# Minibinder variants against an anti-sigma factor antagonist

Target, an anti-sigma factor antagonist: MPQGPPPAAAIAARADGHLKVAVSGEIDILSAPQLRVTLEEAFSDGCRVVEVDFSGVEFCDCYGLGVLLEARRRAADQGTVLRLVSVTSPLVQRLLHHRYSGGPARPAPRSEQPKDSLILSSLI

Starting binder: SELRELVRESKKKLREAAEMADSGKITQDEFVKTAREITKDVFEKYIEKKLYSEEQIEFNKKMLKLAKDHAGDPFQ

Predicted starting complex, target first:
Amino acid sequence: MPQGPPPAAAIAARADGHLKVAVSGEIDILSAPQLRVTLEEAFSDGCRVVEVDFSGVEFCDCYGLGVLLEARRRAADQGTVLRLVSVTSPLVQRLLHHRYSGGPARPAPRSEQPKDSLILSSLI
Amino acid sequence: SELRELVRESKKKLREAAEMADSGKITQDEFVKTAREITKDVFEKYIEKKLYSEEQIEFNKKMLKLAKDHAGDPFQ
């Protein structure tokens, strides 16, 4: 399936019911399948919170959006909080943001909450 | 390959649309509609030119459908 460099999506950390997925590079028709596989693995882990770090993502198209929307449905179905964090690329912000005036994602219930996190349901 | 070239051209179009939206030449809603149209065009050409495996077809159909449903709907 992948035709170029290794996929840039991986489970990067797991602690205290939180699972972090690191994503980087460009998400397009060629790379979106690997993102999907990684997210499926993350949801199968059973954590309360799946946090997807977009700090390395420079490009995303509607194939990537579809993967994220599928993940949103999966999260809602199993009661998992799905968060997209560090969405820094202006193109990605624009693609994901229907009304991305910076409305903050509702933070996960924790004693310390990231201020730049976004819940996918509030973006799409 | 032809697939890589098709993808490269679609990325160029999407980046140009984002720049137009950033400069105010098109609205956010127009950008989202354009992004959907670019992706649909890639998928149609991808099928027309038979540039992918059959298992890839079903994946791409599902992803396009999910994005179309979202992009065509003002957040309700």

Every structure here, like every gain, loss or tie in binding, is computed rather than measured.

## Step 1

Q: What do the binder mutations A21→L, F59→S and A67→E do? A21 touches target R94, F59 lies against target A32, P33, R36 and V67, and A67 grazes target L65 and L69.

A: Predicted binding is about the same, and the parent sequence stays. The binder shifts, with L21 still on target R94, while S59 and E67 have no lasting partners. The ring at binder position 59 seems dispensable here.

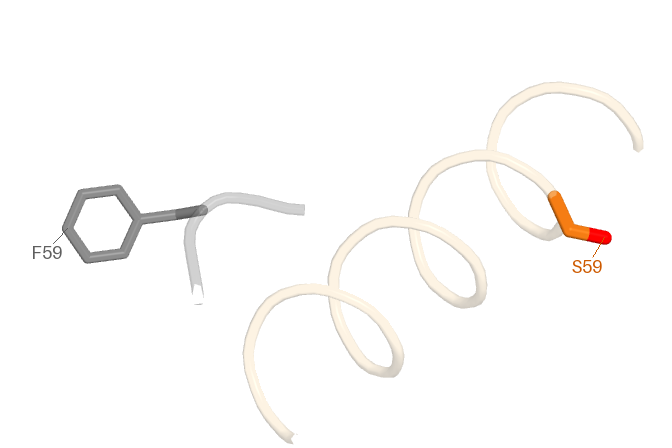
F59→S, with the old side chain gray and the new orange; target residues, blue elsewhere, are too distant to appear. Each close-up shows one of several predicted models, with close polar atoms joined by dashes; a bond that most other predictions lack is treated as absent in the text.

## Step 2

Q: What about A21→Q with Q28→D? Both old residues touch target R94, and Q28 hydrogen-bonds to that arginine and to the target backbone at R94 and H97.

A: Predicted binding is much weaker, with no reliable pose. Aspartate is shorter than glutamine and its side chain cannot donate hydrogen bonds, which may break this network, though A21→Q could contribute.

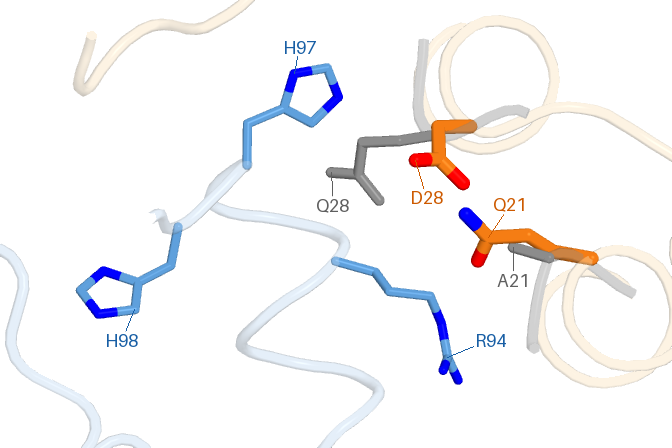
Q28→D and A21→Q beside target R94, H97 and H98.

## Step 3

Q: How do K11→I and L14→R fare? K11 forms salt bridges with target E26 and D28, L14 touches target D61, and both rest on target F59.

A: The pair is computed to be unfavorable, and the binder's placement is uncertain. Isoleucine cannot form salt bridges, and arginine may pack poorly against the target's aromatic ring.

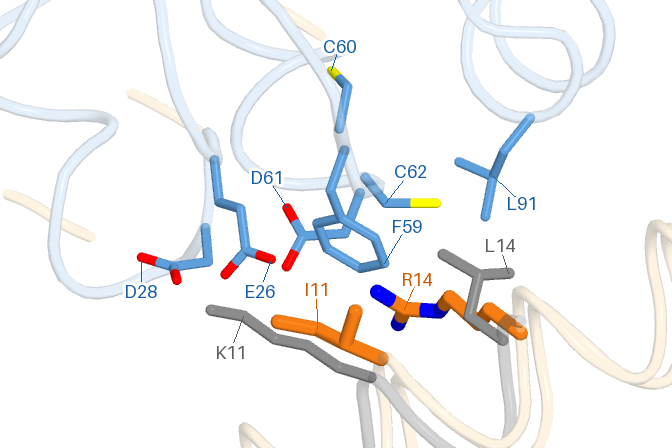
K11→I and L14→R near target E26, D28, F59 and D61.

## Step 4

Q: What follows from K11→D, M63→F and F75→I? K11 pairs with target E26 and D28, M63 covers target Y63, G66 and V67, and F75 meets target H98.

A: The variant is predicted to bind far more weakly, and its contacts are unresolved. Aspartate probably repels the two acids, and a rigid ring may fit the target helix less well than flexible methionine.

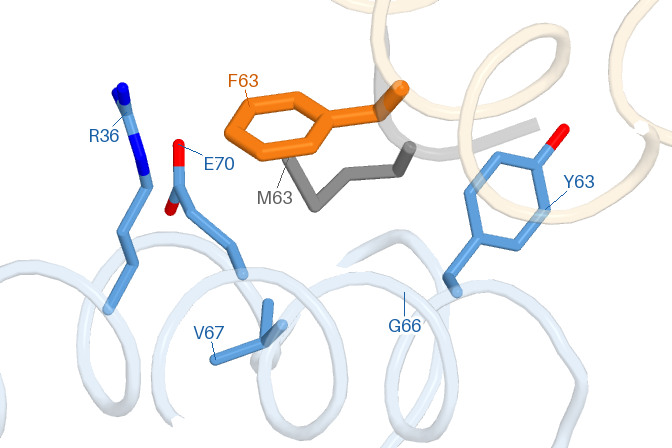
M63→F beside target Y63, G66 and V67.

## Step 5

Q: And K11→V, A18→S, D29→A and M63→Q? K11 holds the target's acidic pair, A18 touches target L91, D29 brushes target H98, and M63 lies across target G66 and its neighbors.

A: Binding is predicted to be weaker, with no dependable structure. Losing the lysine's charge and making two nonpolar contacts polar are both plausible causes.

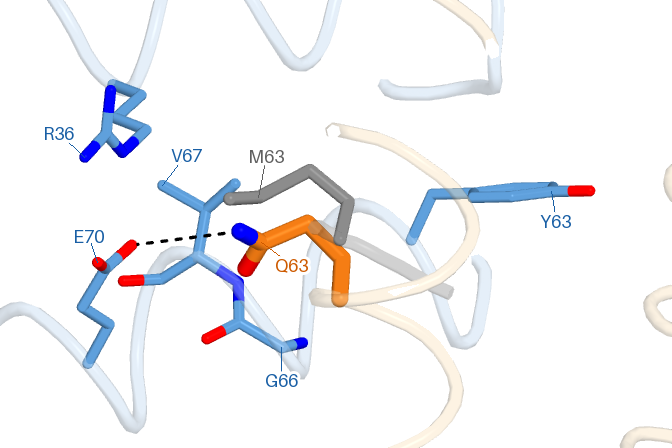
M63→Q beside target Y63, G66 and V67.

## Step 6

Q: What do L3→Y, K11→T and L66→I change? L3 rests on target L30, K11 bridges target E26 and D28, and L66 touches target G66 and E70.

A: The set is computed to be unfavorable and yields no trustworthy pose. Short, neutral threonine probably cannot replace lysine, although the other mutations are not tested alone.

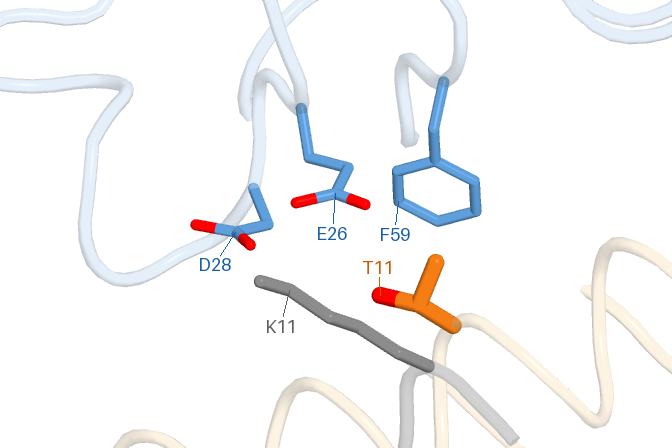
K11→T facing target E26, D28 and F59.

## Step 7

Q: What happens with K11→Y, R15→F, F59→L and F75→L? K11 and R15 both pair with target E26, binder F59 lies on the target helix around P33, and F75 touches target H98.

A: Predicted binding is far weaker, and no new contacts can be assigned. Removing two positive charges from an acidic patch is a likely contributor.

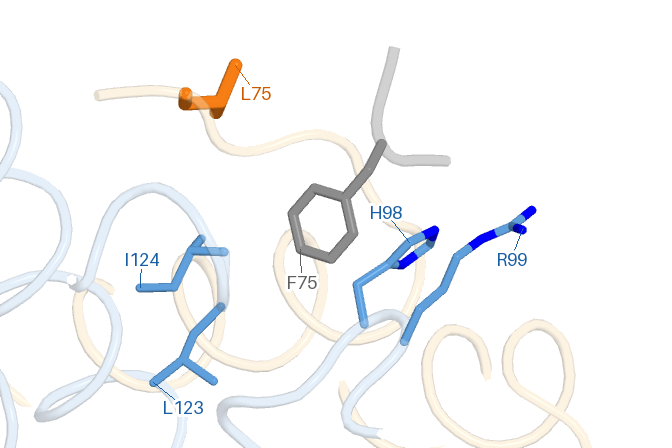
F75→L near target H98, R99, L123 and I124.

## Step 8

Q: What if K11→I comes with N60→D? K11 faces target E26 and D28, while N60 sits against target I29 and Y63.

A: This variant is predicted to bind more weakly, in an uncertain orientation. Lost salt bridges may again matter, as may a new charge beside hydrophobic side chains.

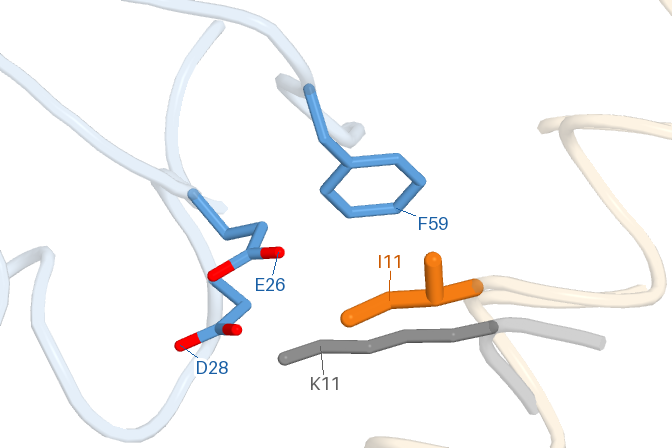
K11→I facing target E26, D28 and F59.

## Step 9

Q: How do R15→H and F75→Q compare? R15 pairs with target E26 and leans on target F59 and L91; F75 contacts target H98.

A: Predicted binding is essentially unchanged, so the starting binder remains the parent sequence. H15 keeps the packing without the salt bridge, and Q75 has no stable contact. Binder L14 gains target L91 and binder V42 gains target I29, perhaps compensating.

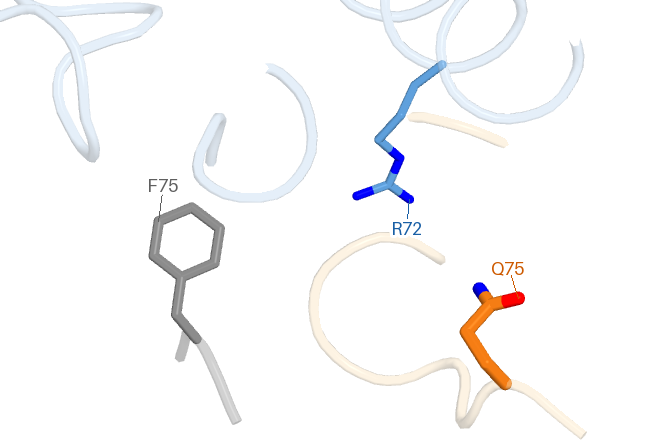
F75→Q with target R72.

## Step 10

Q: What comes of F43→L and A67→I? F43 only skims target Y63, as A67 does target L65 and L69.

A: Predicted binding is much stronger, and this becomes the parent sequence. In a shifted pose, L43 packs against target Y63 and binder N60 hydrogen-bonds to it, while I67 just reaches target C62. Better seating around the tyrosine may explain the gain, though neither mutation is isolated.

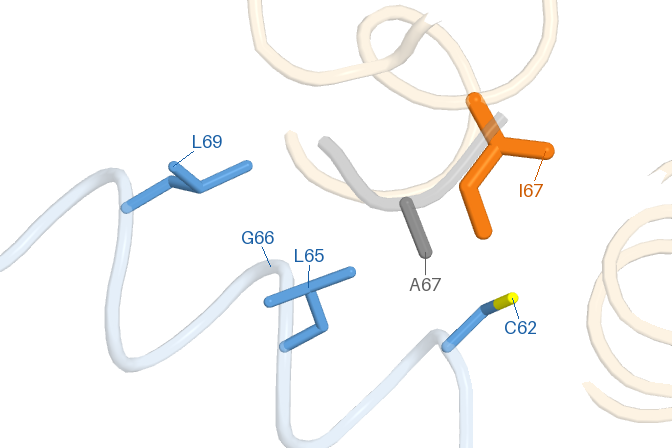
A67→I near target C62, L65, G66 and L69.

## Step 11

Q: What about L14→R, Q56→V and F75→V? L14 touches target F59 and D61, Q56 grazes target P33, and F75 now rests on target L65 and L123.

A: The trio is computed to be strongly unfavorable, leaving no reliable pose. A charge at binder position 14 and a smaller side chain at 75 could each spoil hydrophobic packing.

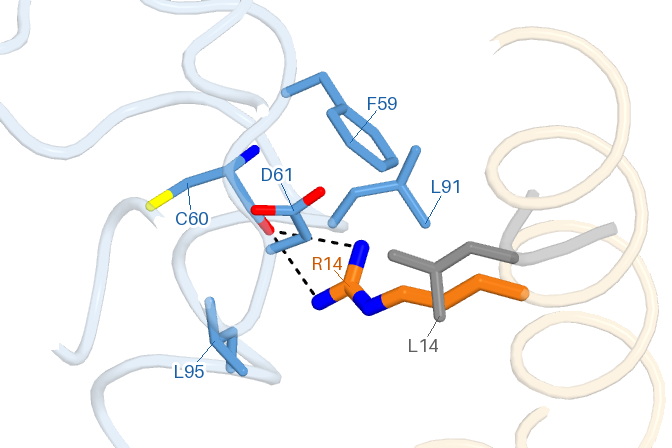
L14→R among target F59, D61, L91 and L95.

## Step 12

Q: How do A21→S, D22→E, R36→Y and E58→K fare? A21 touches target R94, D22 forms a salt bridge with it, binder R36 brushes target C62, and E58 has no regular partner.

A: Predicted binding is weaker. The pose shifts: S21 hydrogen-bonds to target R94, but E22 merely packs against it and binder Q28 loses a hydrogen bond to it. Binder L43 also leaves target Y63. These losses may outweigh the contacts gained.

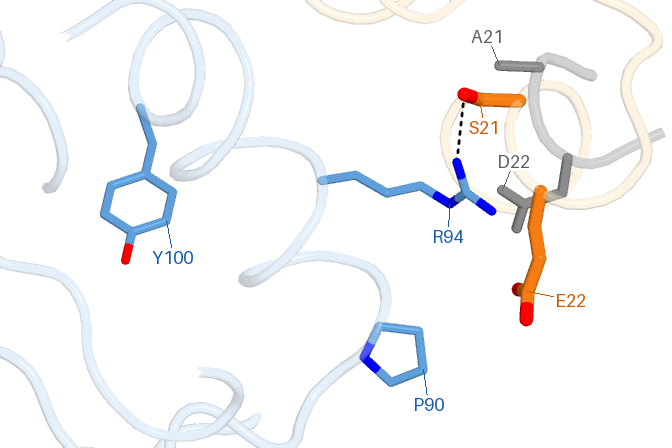
D22→E and A21→S near target P90, R94 and Y100.

## Step 13

Q: What do V7→L, F31→E and N60→Y do? V7 touches target D28 and L30, F31 covers target R94 and L95, and N60 hydrogen-bonds to target Y63.

A: The design is predicted to bind much more weakly, with its geometry unresolved. Glutamate probably suits the target leucine poorly, and the two larger side chains may crowd the interface.

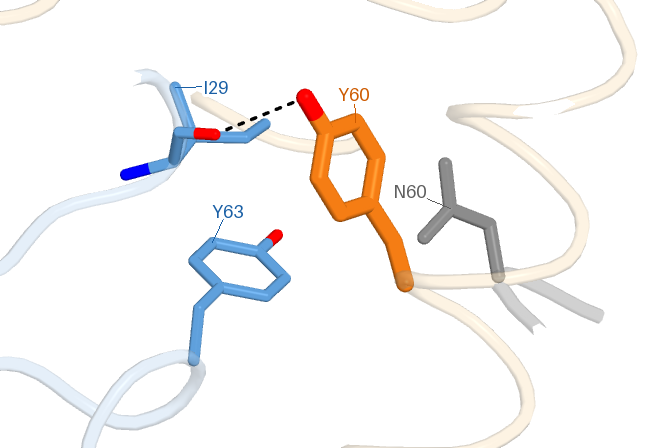
N60→Y beside target I29 and Y63.

## Step 14

Q: And L43→P with I67→V? L43 lies against target Y63, and I67 lightly touches target C62.

A: The pair is computed to be unfavorable. P43 still meets target Y63 and V67 packs against target C62 and L65, but the binder shifts and its V42 loses target I29. Proline may distort the binder's second helix.

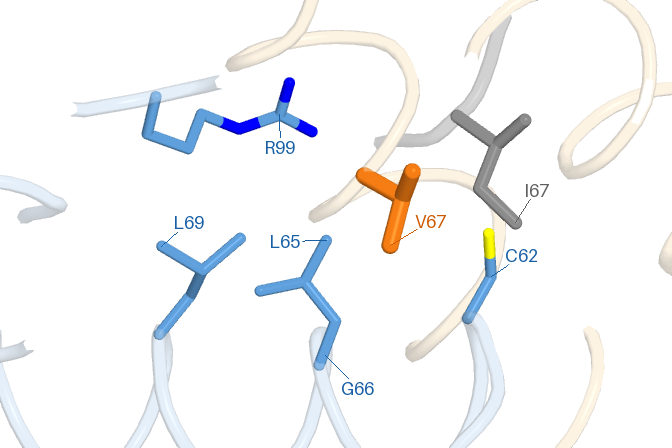
I67→V near target C62, L65 and L69.

## Step 15

Q: What follows from K11→R and L14→K? K11 pairs with target E26 and D28, and L14 rests on target F59 and D61.

A: Predicted binding is far weaker, and no credible pose emerges. Positive charge at binder position 11 appears insufficient: arginine may fit differently, or losing the neighboring leucine may be the main cost.

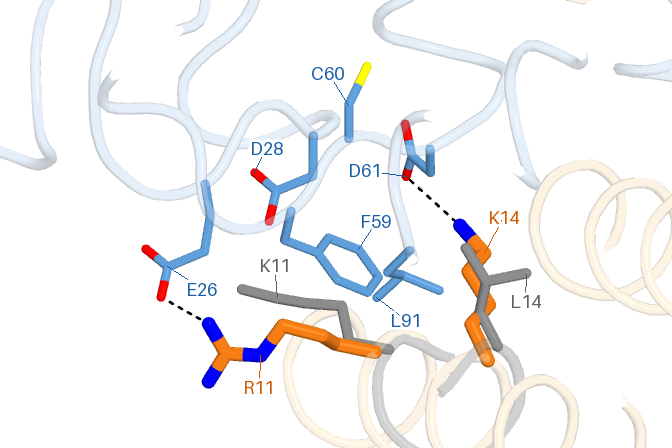
K11→R and L14→K near target E26, D28, F59 and D61.

## Step 16

Q: What happens with T39→S, V42→L, I67→A and D73→E? T39 touches target C62 and Y63, V42 meets target I29, I67 grazes target C62, and D73 has no lasting contact.

A: The variant is predicted to bind much more tightly and becomes the parent sequence. The binder resettles, with S39 making a backbone hydrogen bond to target Y63, L42 on target I29, A67 against target C62 and L65, and E73 still free. Binder L64 gains target Y63 as L43 loses it. Smaller side chains may let the helices nest closer, and isoleucine at 67 is apparently unnecessary in this setting.

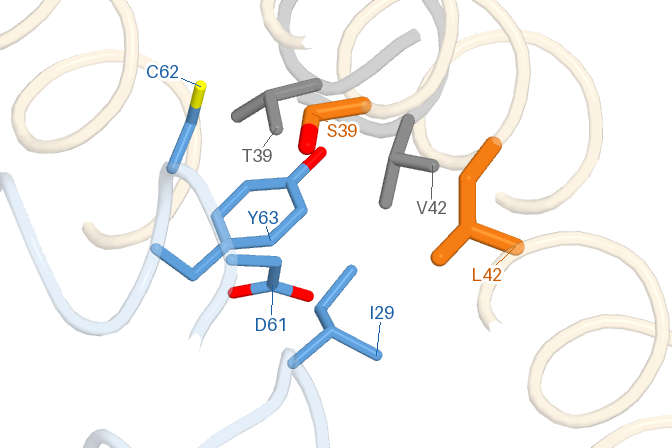
T39→S and V42→L beside target I29, C62 and Y63.

## Step 17

Q: What do L3→A, A35→G and Q56→N change? A35 skims target C62 and L95, while L3 and Q56 currently lack stable contacts.

A: The set is computed to be neutral and is not kept. G35 still brushes target C62 and the other two remain free, so probably little is at stake.

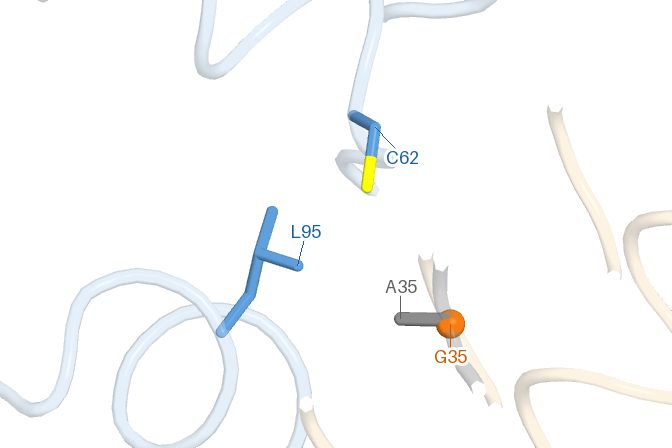
A35→G near target C62 and L95.

## Step 18

Q: How do K40→I, F59→K, L66→V and F75→Q fare? K40 grazes target Y63, binder F59 touches target A32, P33 and R36, and L66 covers target G66, L69 and E70. F75 now nestles among target L68, L69, R72, L84 and L96.

A: Predicted binding is much weaker. I40, K59 and Q75 hold no steady contacts, V66 retains only target L69, and binder K62 loses its salt bridge to target E70. Emptying the leucine-rich pocket is a likely cost, which could explain why F75→Q is tolerated in step 9, where the ring starts elsewhere.

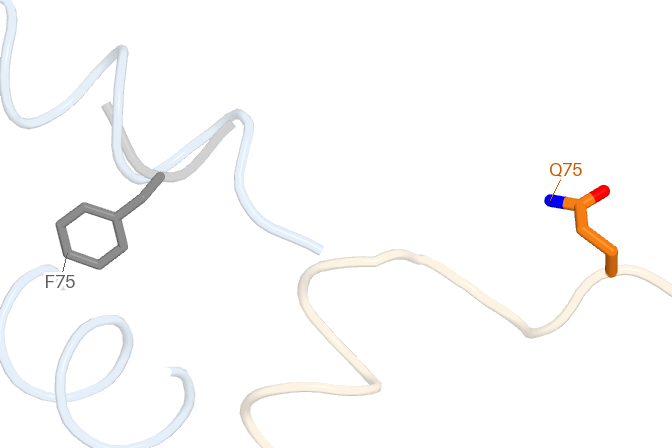
F75→Q, with no target residue near enough to show.

## Step 19

Q: What comes of D22→E, R36→Y and Y46→I? D22 pairs with target R94, binder R36 touches target C62, and Y46 rests on target I29.

A: Predicted binding is stronger, and the mutations are kept. E22 preserves the salt bridge, Y36 and I46 only brush their partners, and binder Q76 gains a hydrogen bond to the backbone of target L84. These contacts do not clearly explain the gain. D22→E and R36→Y also occur in the unfavorable step 12, so context seems to matter.

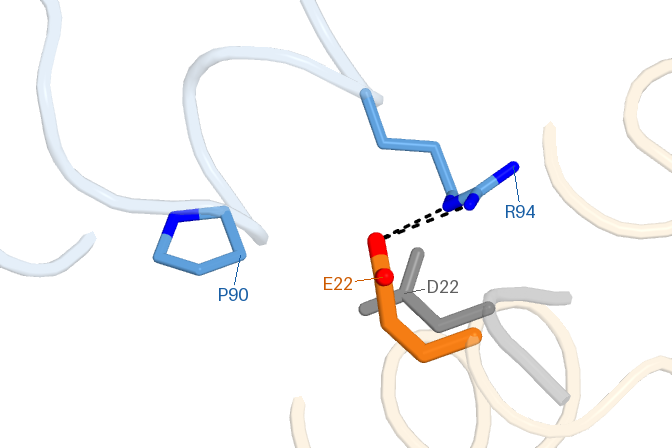
D22→E beside target P90 and R94.

## The resulting design

The best design comes from step 19 and is predicted to bind far more tightly than the start. It carries D22→E, R36→Y, T39→S, V42→L, F43→L and Y46→I, with position 67 back at alanine.

Its sequence: SELRELVRESKKKLREAAEMAESGKITQDEFVKTAYEISKDLLEKIIEKKLYSEEQIEFNKKMLKLAKDHAGEPFQ

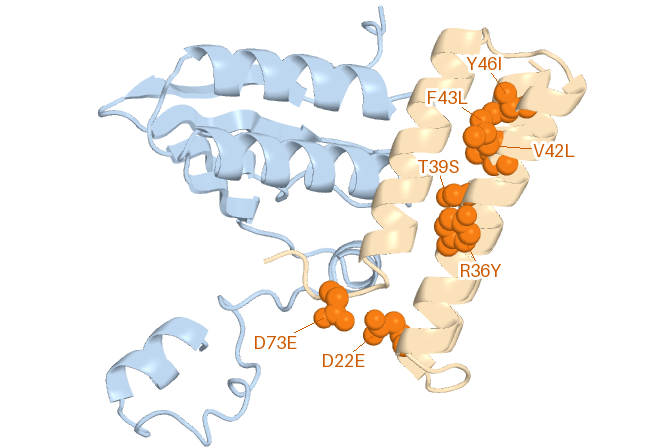
The whole complex, with the target pale blue, the binder pale orange and side chains that differ from the start as orange spheres.

## What this target wants

On the binder's first helix, the predictions favor K11 against target E26 and D28, hydrophobic L14 on target F59, and an acid at position 22 for target R94. On the second, they favor hydrogen-bonding Q28 and aromatic F31 around target R94, small S39 at target Y63, and aliphatic L42 on target I29.

Further along, they favor neutral N60, nonpolar M63 and L66, and compact A67 against the target helix spanning C62 to E70, with binder F75 filling the nearby leucine-rich pocket.

They disfavor variants that replace binder K11, put a charge at binder positions 14, 28, 31 or 60, or place proline in the second helix. Because the mutations always come in groups, each single-position preference is an inference.